The target was an AMP-binding protein from Vibrio, possibly a single domain of it.

Target sequence: MAFCVDNIAKAPWKYWAQTSPFSIALKTSTEVLNWQQLSKRIDQYTHYLNDLGVTRGDVLTLVGKNQVETLLFYLASKQLGALAALTMEQPLDKLQGKLATLYRPDPTRFIWFSQECASTFSEHDIQKLKATLLSPPVV

Starting minibinder sequence: SRDIYIVIELDSNGKITIHAKNDDGELVAEVTYDSNGDDDDDEDDEDWLKIIALFLEYFAFRR

The predicted pose of the binder on its target:
């Protein structure tokens, strides 16, 4: 079974990217994207995750308040067949416990922290999570 | 024809609202997900973003 981007199940946002590319798709406090732009951003995130080796059954943990990157990582993970786990910011020891219970045996684990909690953990603290830290790909 | 126009809104507190309107401008569906600002039990709603993807699939396939 192949897990590359070209074999991902249908991506429904591409329907609007093809039929209404310039209609507004996403509004945030800082940006407005049409469907063409949103679809391109999702593709960029999918490519980034694929280059990191994200495949079916791997786990992405998305920590903190929802922001644009949360949505993009989530939709990109669905294209790759990875599992996205969303959780709120919490102390490191509680987060370690959740990560231990959320992962299936022997998955590759990835983690991303929203802007609200990016300064909460040092690099040393993050290394204790035994997960690859994700960074949003270039805008 | 029944074109559906979907807009996703995300506010600075992490609240997500998804609007679906038809050609006439009528709201046919709206879903709002809050990051649970008053939720003091630390429960994550790990499936709420999944609903965004399902919402998009639903309207794409209904056409």
């Amino acid at each position: 079974m192949a897990f590359c981007v070209d074999n991902i199940a249908k991506a429904p946002w591409k329907y609007w990217a093809q039929t209404s590319p310039f209609s507004i798709a996403l509004k945030t406090s800082t940006e407005v994207l049409n469907w063409q732009q949103l679809s391109k951003r999702i593709d960029q995130y999918t490519h980034y995750l694929n280059d990191l080796g994200v495949t079916r059954g791997d786990v992405l943990t998305l920590v903190g308040k929802n922001q644009v990157e949360t949505l993009l990582f989530y939709l990109a993970s669905k294209q790759l067949g990875a599992l996205a786990a969303l959780t709120m910011e919490q102390p490191l020891d509680k987060l370690q416990g959740k990560l231990a219970t959320l992962y299936r045996p022997d998955p590759t684990r990835f983690i991303w922290f929203s802007q609200e909690c990016a300064s909460t953990f040092s690099e040393h603290d993050i290394q204790k999570l035994k997960a690859t830290l994700l960074s949003p790909p270039v805008v | 024809s029944r074109d559906i126009y979907i807009v996703i809104e995300l506010d600075s507190n992490g609240k997500i609202t998804i609007h679906a309107k038809n050609d006439d401008g009528e709201l046919v569906a709206e879903v709002t997900y809050d990051s649970n600002g008053d939720d003091d039990d630390d429960e994550d709603d790990e499936d709420w973003l999944k609903i965004i993807a399902l919402f998009l699939e639903y309207f794409a396939f209904r056409r």

All structures and effects on binding were computed rather than measured, and may be mistaken.

## Round 1: positions 8 and 9

The binder swaps I8->Y + E9->F ranked far worse than the parent sequence, the best design so far. Binder I8 had formed backbone hydrogen bonds with target A25 and K27 and rested against L26 and L71, while E9 lay along target K27. The variant could not be placed reliably, perhaps because an aromatic ring crowded this strand pairing.

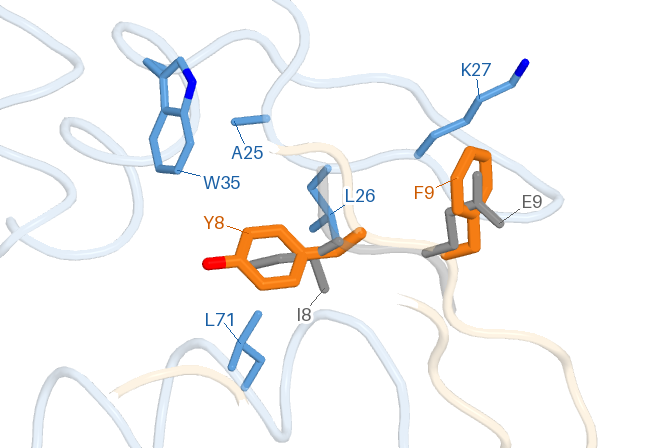
I8->Y + E9->F beside target A25, L26, K27 and L71, with old side chains gray, new ones orange and target residues blue. Each close-up shows one of several predicted models, with close polar atoms joined by dashes; the description keeps to bonds found in a majority of the models.

## Round 2: positions 13 and 60

N13->L + A60->I was predicted to weaken binding. Binder position 13 only grazed target K65 in either form. I60 kept alanine's contacts with target Y15 and W16 and added I8 and P12, but binder I52 lost target L71. The extra bulk may have shifted the helix.

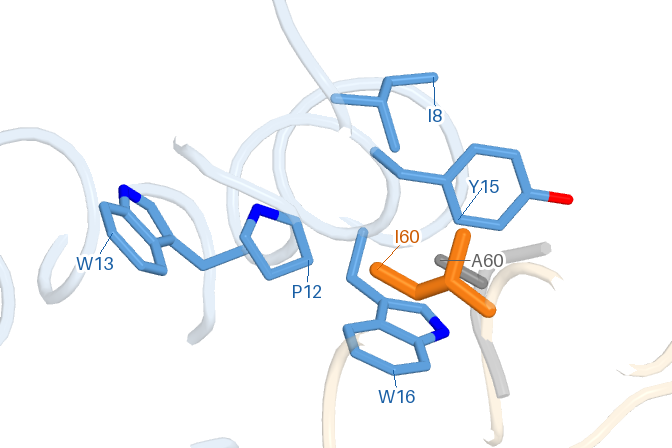
A60->I with target I8, P12, Y15 and W16.

## Round 3: positions 38 and 50

D38->Y + K50->E brought a large predicted gain and became the parent sequence. Binder K50 had made a backbone hydrogen bond to target Y74, whereas E50 formed a salt bridge with target K78, plausibly replacing repulsion with attraction. Y38 brushed target M88, where aspartate had made no steady contact. Binder L56 also gained contacts with target W13, W16 and W35, although I52 lost L71. Neither swap could be credited alone.

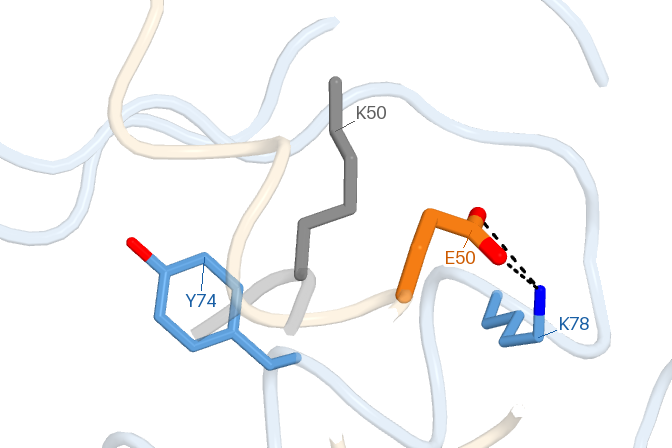
K50->E with target Y74 and K78.

## Round 4: positions 7 and 38

Predicted affinity fell sharply with V7->S + Y38->V. Binder V7 had leaned on target I24 and K27, but the small, polar serine only skimmed I24 and A25. V38 lost the light touch on target M88. Either loss may have contributed.

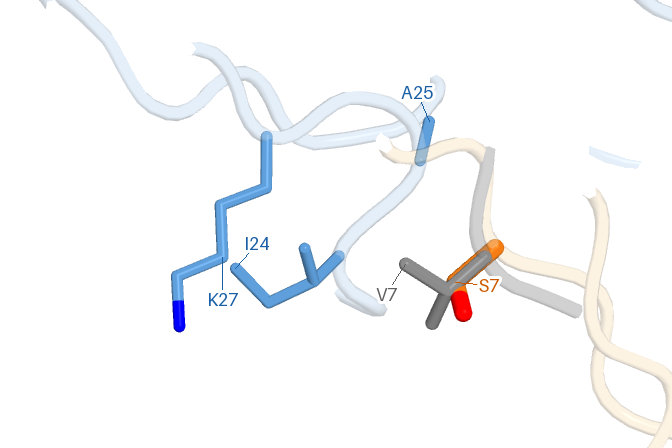
V7->S with target I24, A25 and K27.

## Round 5: positions 7 and 49

V7->S + L49->I ranked worse. Binder S7 again gave up valine's packing. I49 stayed against target Y74, adding a backbone hydrogen bond to it and a contact with L86, yet the pair showed no net benefit.

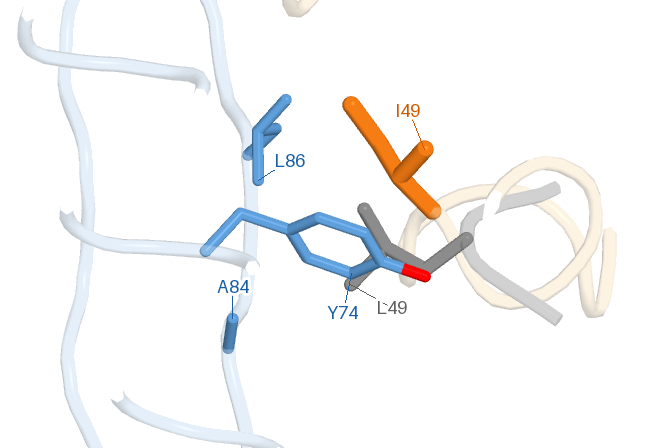
L49->I with target Y74, A84 and L86.

## Round 6: positions 38 and 50

With Y38->S + E50->N, the design was less likely to bind, by the model. Binder S38 grazed target M88 as tyrosine had, and L49 gained a backbone hydrogen bond to target Y74. Neutral N50, however, lost the salt bridge to target K78, suggesting that the negative charge mattered.

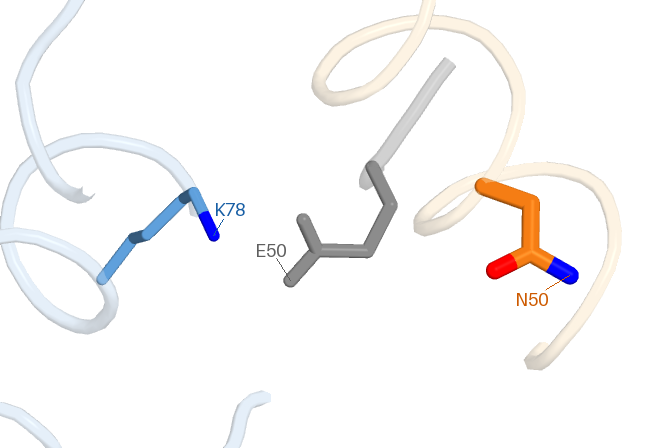
E50->N with target K78.

## Round 7: positions 7 and 57

V7->S + E57->A left predicted affinity about level, and the parent sequence stayed. Binder S7 lost its packing as before, while position 57 moved from target A9 to P12. Binder Y38, L49 and A60 gained contacts with target T87, Y74 and W16, respectively. These may have offset the serine, or its cost may have been small.

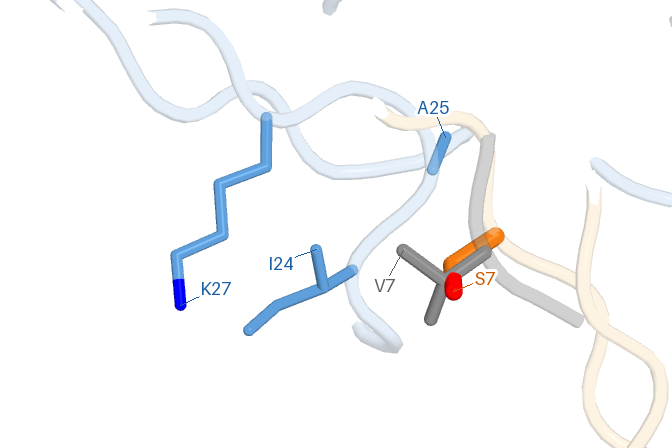
V7->S with target I24, A25 and K27.

## Round 8: positions 10 and 40

A large predicted loss followed L10->R + D40->L. Binder L10 had paired its backbone with target K27 and nestled among T28, N66, Q67 and V68, while D40 had made a backbone hydrogen bond to target K98. No dependable binding arrangement emerged. A long, charged arginine may have fitted the leucine's niche poorly, though it was not tested alone.

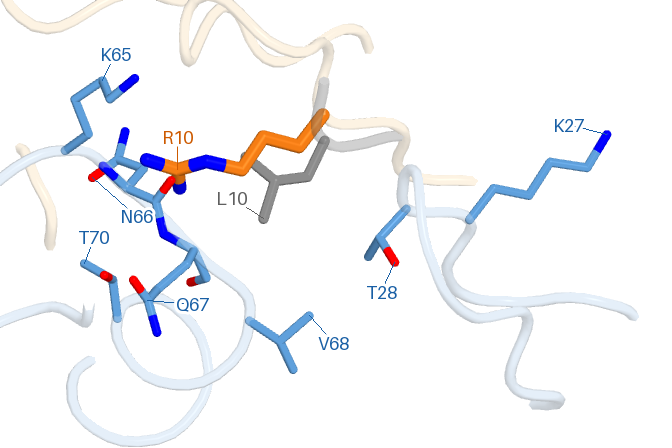
L10->R, overlaid on the parent's pose, with target K27, T28, N66, Q67 and V68.

## Round 9: positions 8 and 53

I8->V + A53->S ranked far worse. In the parent, binder I8 lay against target L26 and A53 against target K78. The swaps shortened one hydrophobic side chain and made the other polar, but the variant's placement was too uncertain to show which mattered.

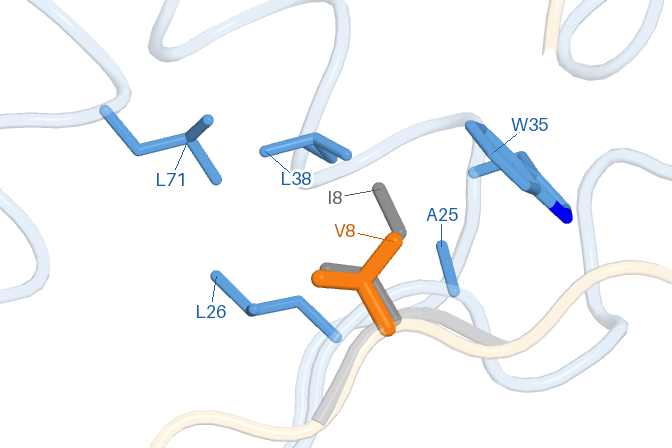
I8->V with target A25, L26, W35 and L71.

## Round 10: positions 8 and 13

Predicted affinity fell with I8->M + N13->D. Binder M8 preserved the strand pairing and reached beyond target L26 to W35 and L71, while D13 remained at the fringe of target K65. Binder I4, A53 and L56 lost their packing against target W16, K78 and W13, respectively, so the longer side chain may have unsettled other parts of the interface.

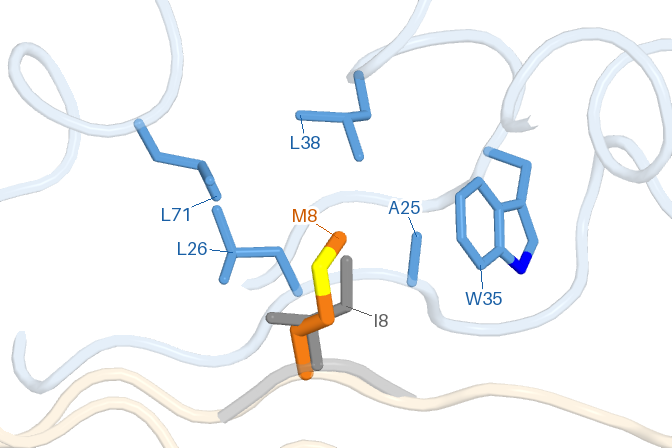
I8->M with target A25, L26, W35 and L71.

## Round 11: positions 43 and 59

E43->D + F59->I was predicted to weaken binding greatly. Binder position 43 had no steady target contact in either form. I59 still met target W16, but without an aromatic ring it may have covered the tryptophan less well. The E50 salt bridge disappeared, as did binder I4's contact with W16 and L56's with W13, although binder F61 reached target A9.

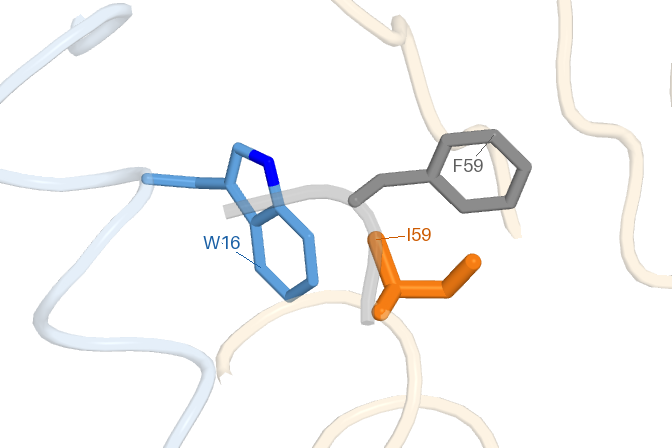
F59->I with target W16.

## Round 12: positions 47 and 53

D47->N + A53->I ranked better and was carried forward as the parent sequence. Binder A53 had touched only target K78, whereas I53 also reached P12, W13 and L75, apparently filling a hydrophobic space. N47 came into light contact with target Y74 and A84, which aspartate had not, and binder A60 gained target W16. The isoleucine offered the likelier explanation, but was not isolated.

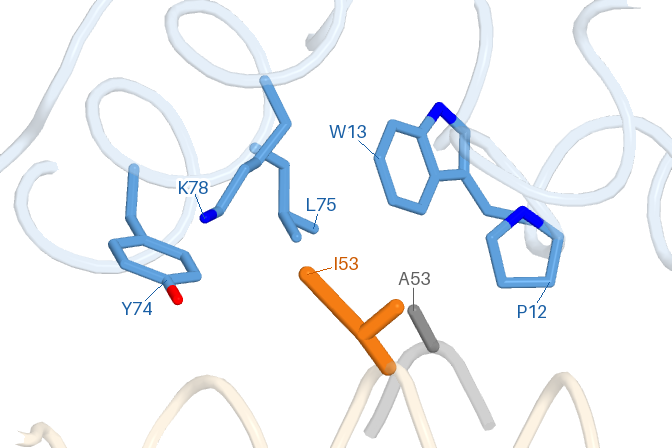
A53->I with target P12, W13, L75 and K78.

## Round 13: positions 7 and 60

V7->S + A60->R gave a predicted loss. Binder S7 again loosened contact with target I24 and K27. R60 kept target Y15 but lost W16, and binder F61 left target I8. A large, charged residue may have suited this aromatic surface less well than alanine.

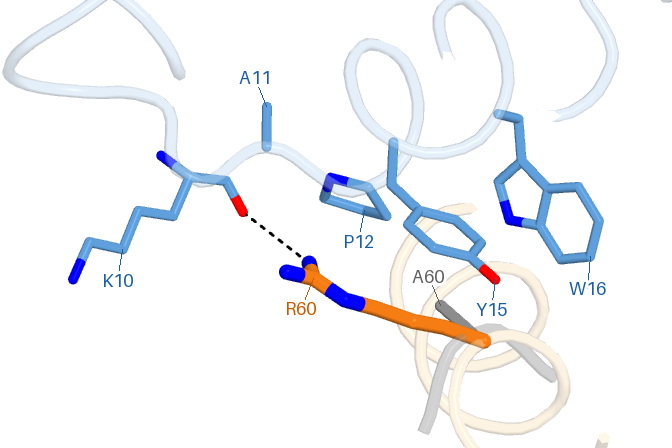
A60->R with target P12, Y15 and W16.

## Round 14: positions 5 and 6

The model judged Y5->V + I6->P less likely to bind. Binder V5 met target W16 and W35, where tyrosine had only skirted S23. P6 kept W16 and the backbone hydrogen bond to W35, but stopped packing against the latter. Despite new contacts from binder I8 and F61, I53 lost target P12, and L56 lost W13 and its hydrogen bond to W16. Proline, which lacks a backbone NH, may have distorted the strand.

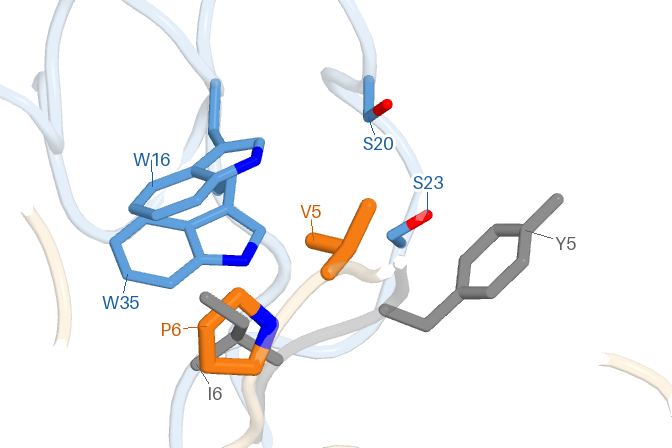
Y5->V + I6->P with target W16, S23 and W35.

## Round 15: positions 10 and 54

L10->I + L54->R ranked about the same and was not kept. Binder I10 held the backbone pairing with target K27 and the contact with Q67, trading T28, N66 and V68 for L26 and L71. One hydrophobic fit seemingly replaced another. Binder position 54 made no steady target contact as either residue.

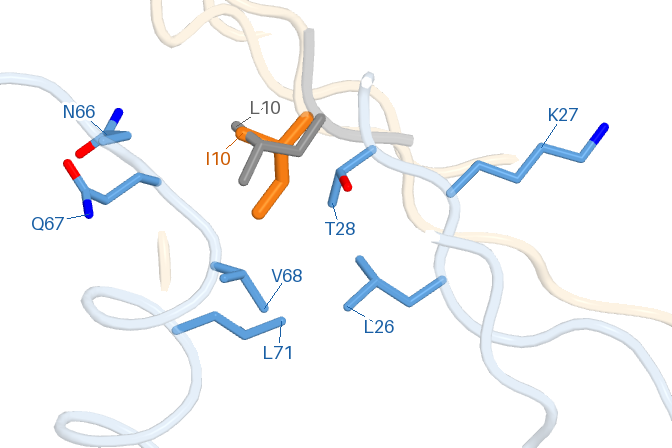
L10->I with target L26, K27, N66, Q67 and L71.

## Round 16: positions 4 and 53

Predicted binding was essentially unchanged by I4->V + I53->V, so the parent stood. Binder V4 still rested on target W16. V53 lost target L75 and K78 but retained P12 and W13, suggesting that these were the more useful partners.

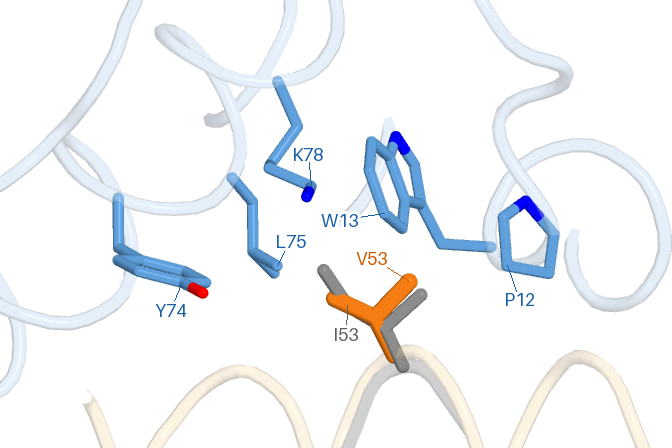
I53->V with target P12, W13, L75 and K78.

## Round 17: positions 13 and 60

N13->G + A60->V ranked worse. Binder G13 remained peripheral to target K65, and V60 touched target Y15 and W16 as alanine had. Binder I4 gained a backbone hydrogen bond to W16, but L56 lost its own, and both I6 and L56 lost contacts with target W35. As in round 2, a branched residue at 60 may have displaced the helix, though position 13 changed both times.

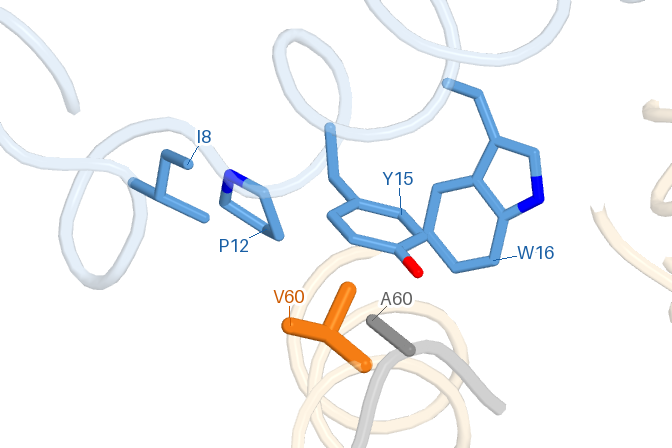
A60->V with target P12, Y15 and W16.

## Round 18: positions 8 and 49

I8->V + L49->W lowered predicted affinity. Binder V8 retained the strand pairing and target L26, so valine alone probably had not caused the collapse in round 9. W49 added target N66, T70 and L71 to leucine's Y74 and L86, while binder I53 lost target W13. The large ring may have gained its contacts at the expense of that fit.

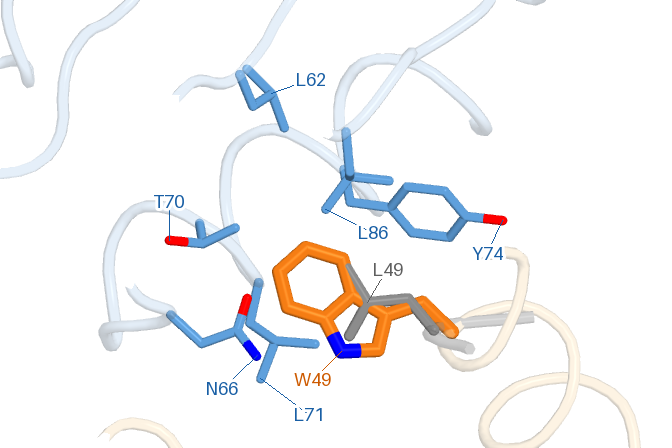
L49->W with target N66, T70, L71, Y74 and L86.

## The resulting design

The best design came from round 12 and carried D38->Y + D47->N + K50->E + A53->I. It ranked far better than the start, and its interface was predicted with confidence.

Final sequence: SRDIYIVIELDSNGKITIHAKNDDGELVAEVTYDSNGYDDDDEDDENWLEIIILFLEYFAFRR

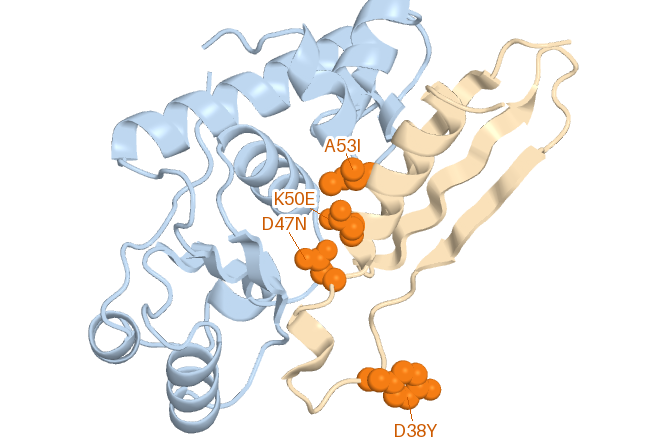
The final complex, with the target pale blue, the binder pale orange and side chains that differ from the start as orange spheres.

The predictions favored a binder strand paired with target A25 and K27 through positions 8 and 10, with isoleucine at 8 and leucine or isoleucine at 10. Hydrophobic residues at 4 and 6 covered target W16, with I6 also against W35. Valine appeared the safer choice at 7, although serine was tolerated once.

On the binder helix, the model favored leucine at 49 against target Y74 and L86, glutamate at 50 opposite K78, and isoleucine or valine at 53 against P12 and W13. L56, F59 and a small alanine at 60 completed the packing around target W16.

Designs ranked lower when they carried proline at 6, tyrosine at 8, arginine at 10, a neutral residue at 50, isoleucine at 59 or anything larger than alanine at 60. Because swaps always came in pairs, these preferences remained inferences, but additional local contacts repeatedly failed to improve predicted binding when packing around the target's tryptophans was lost.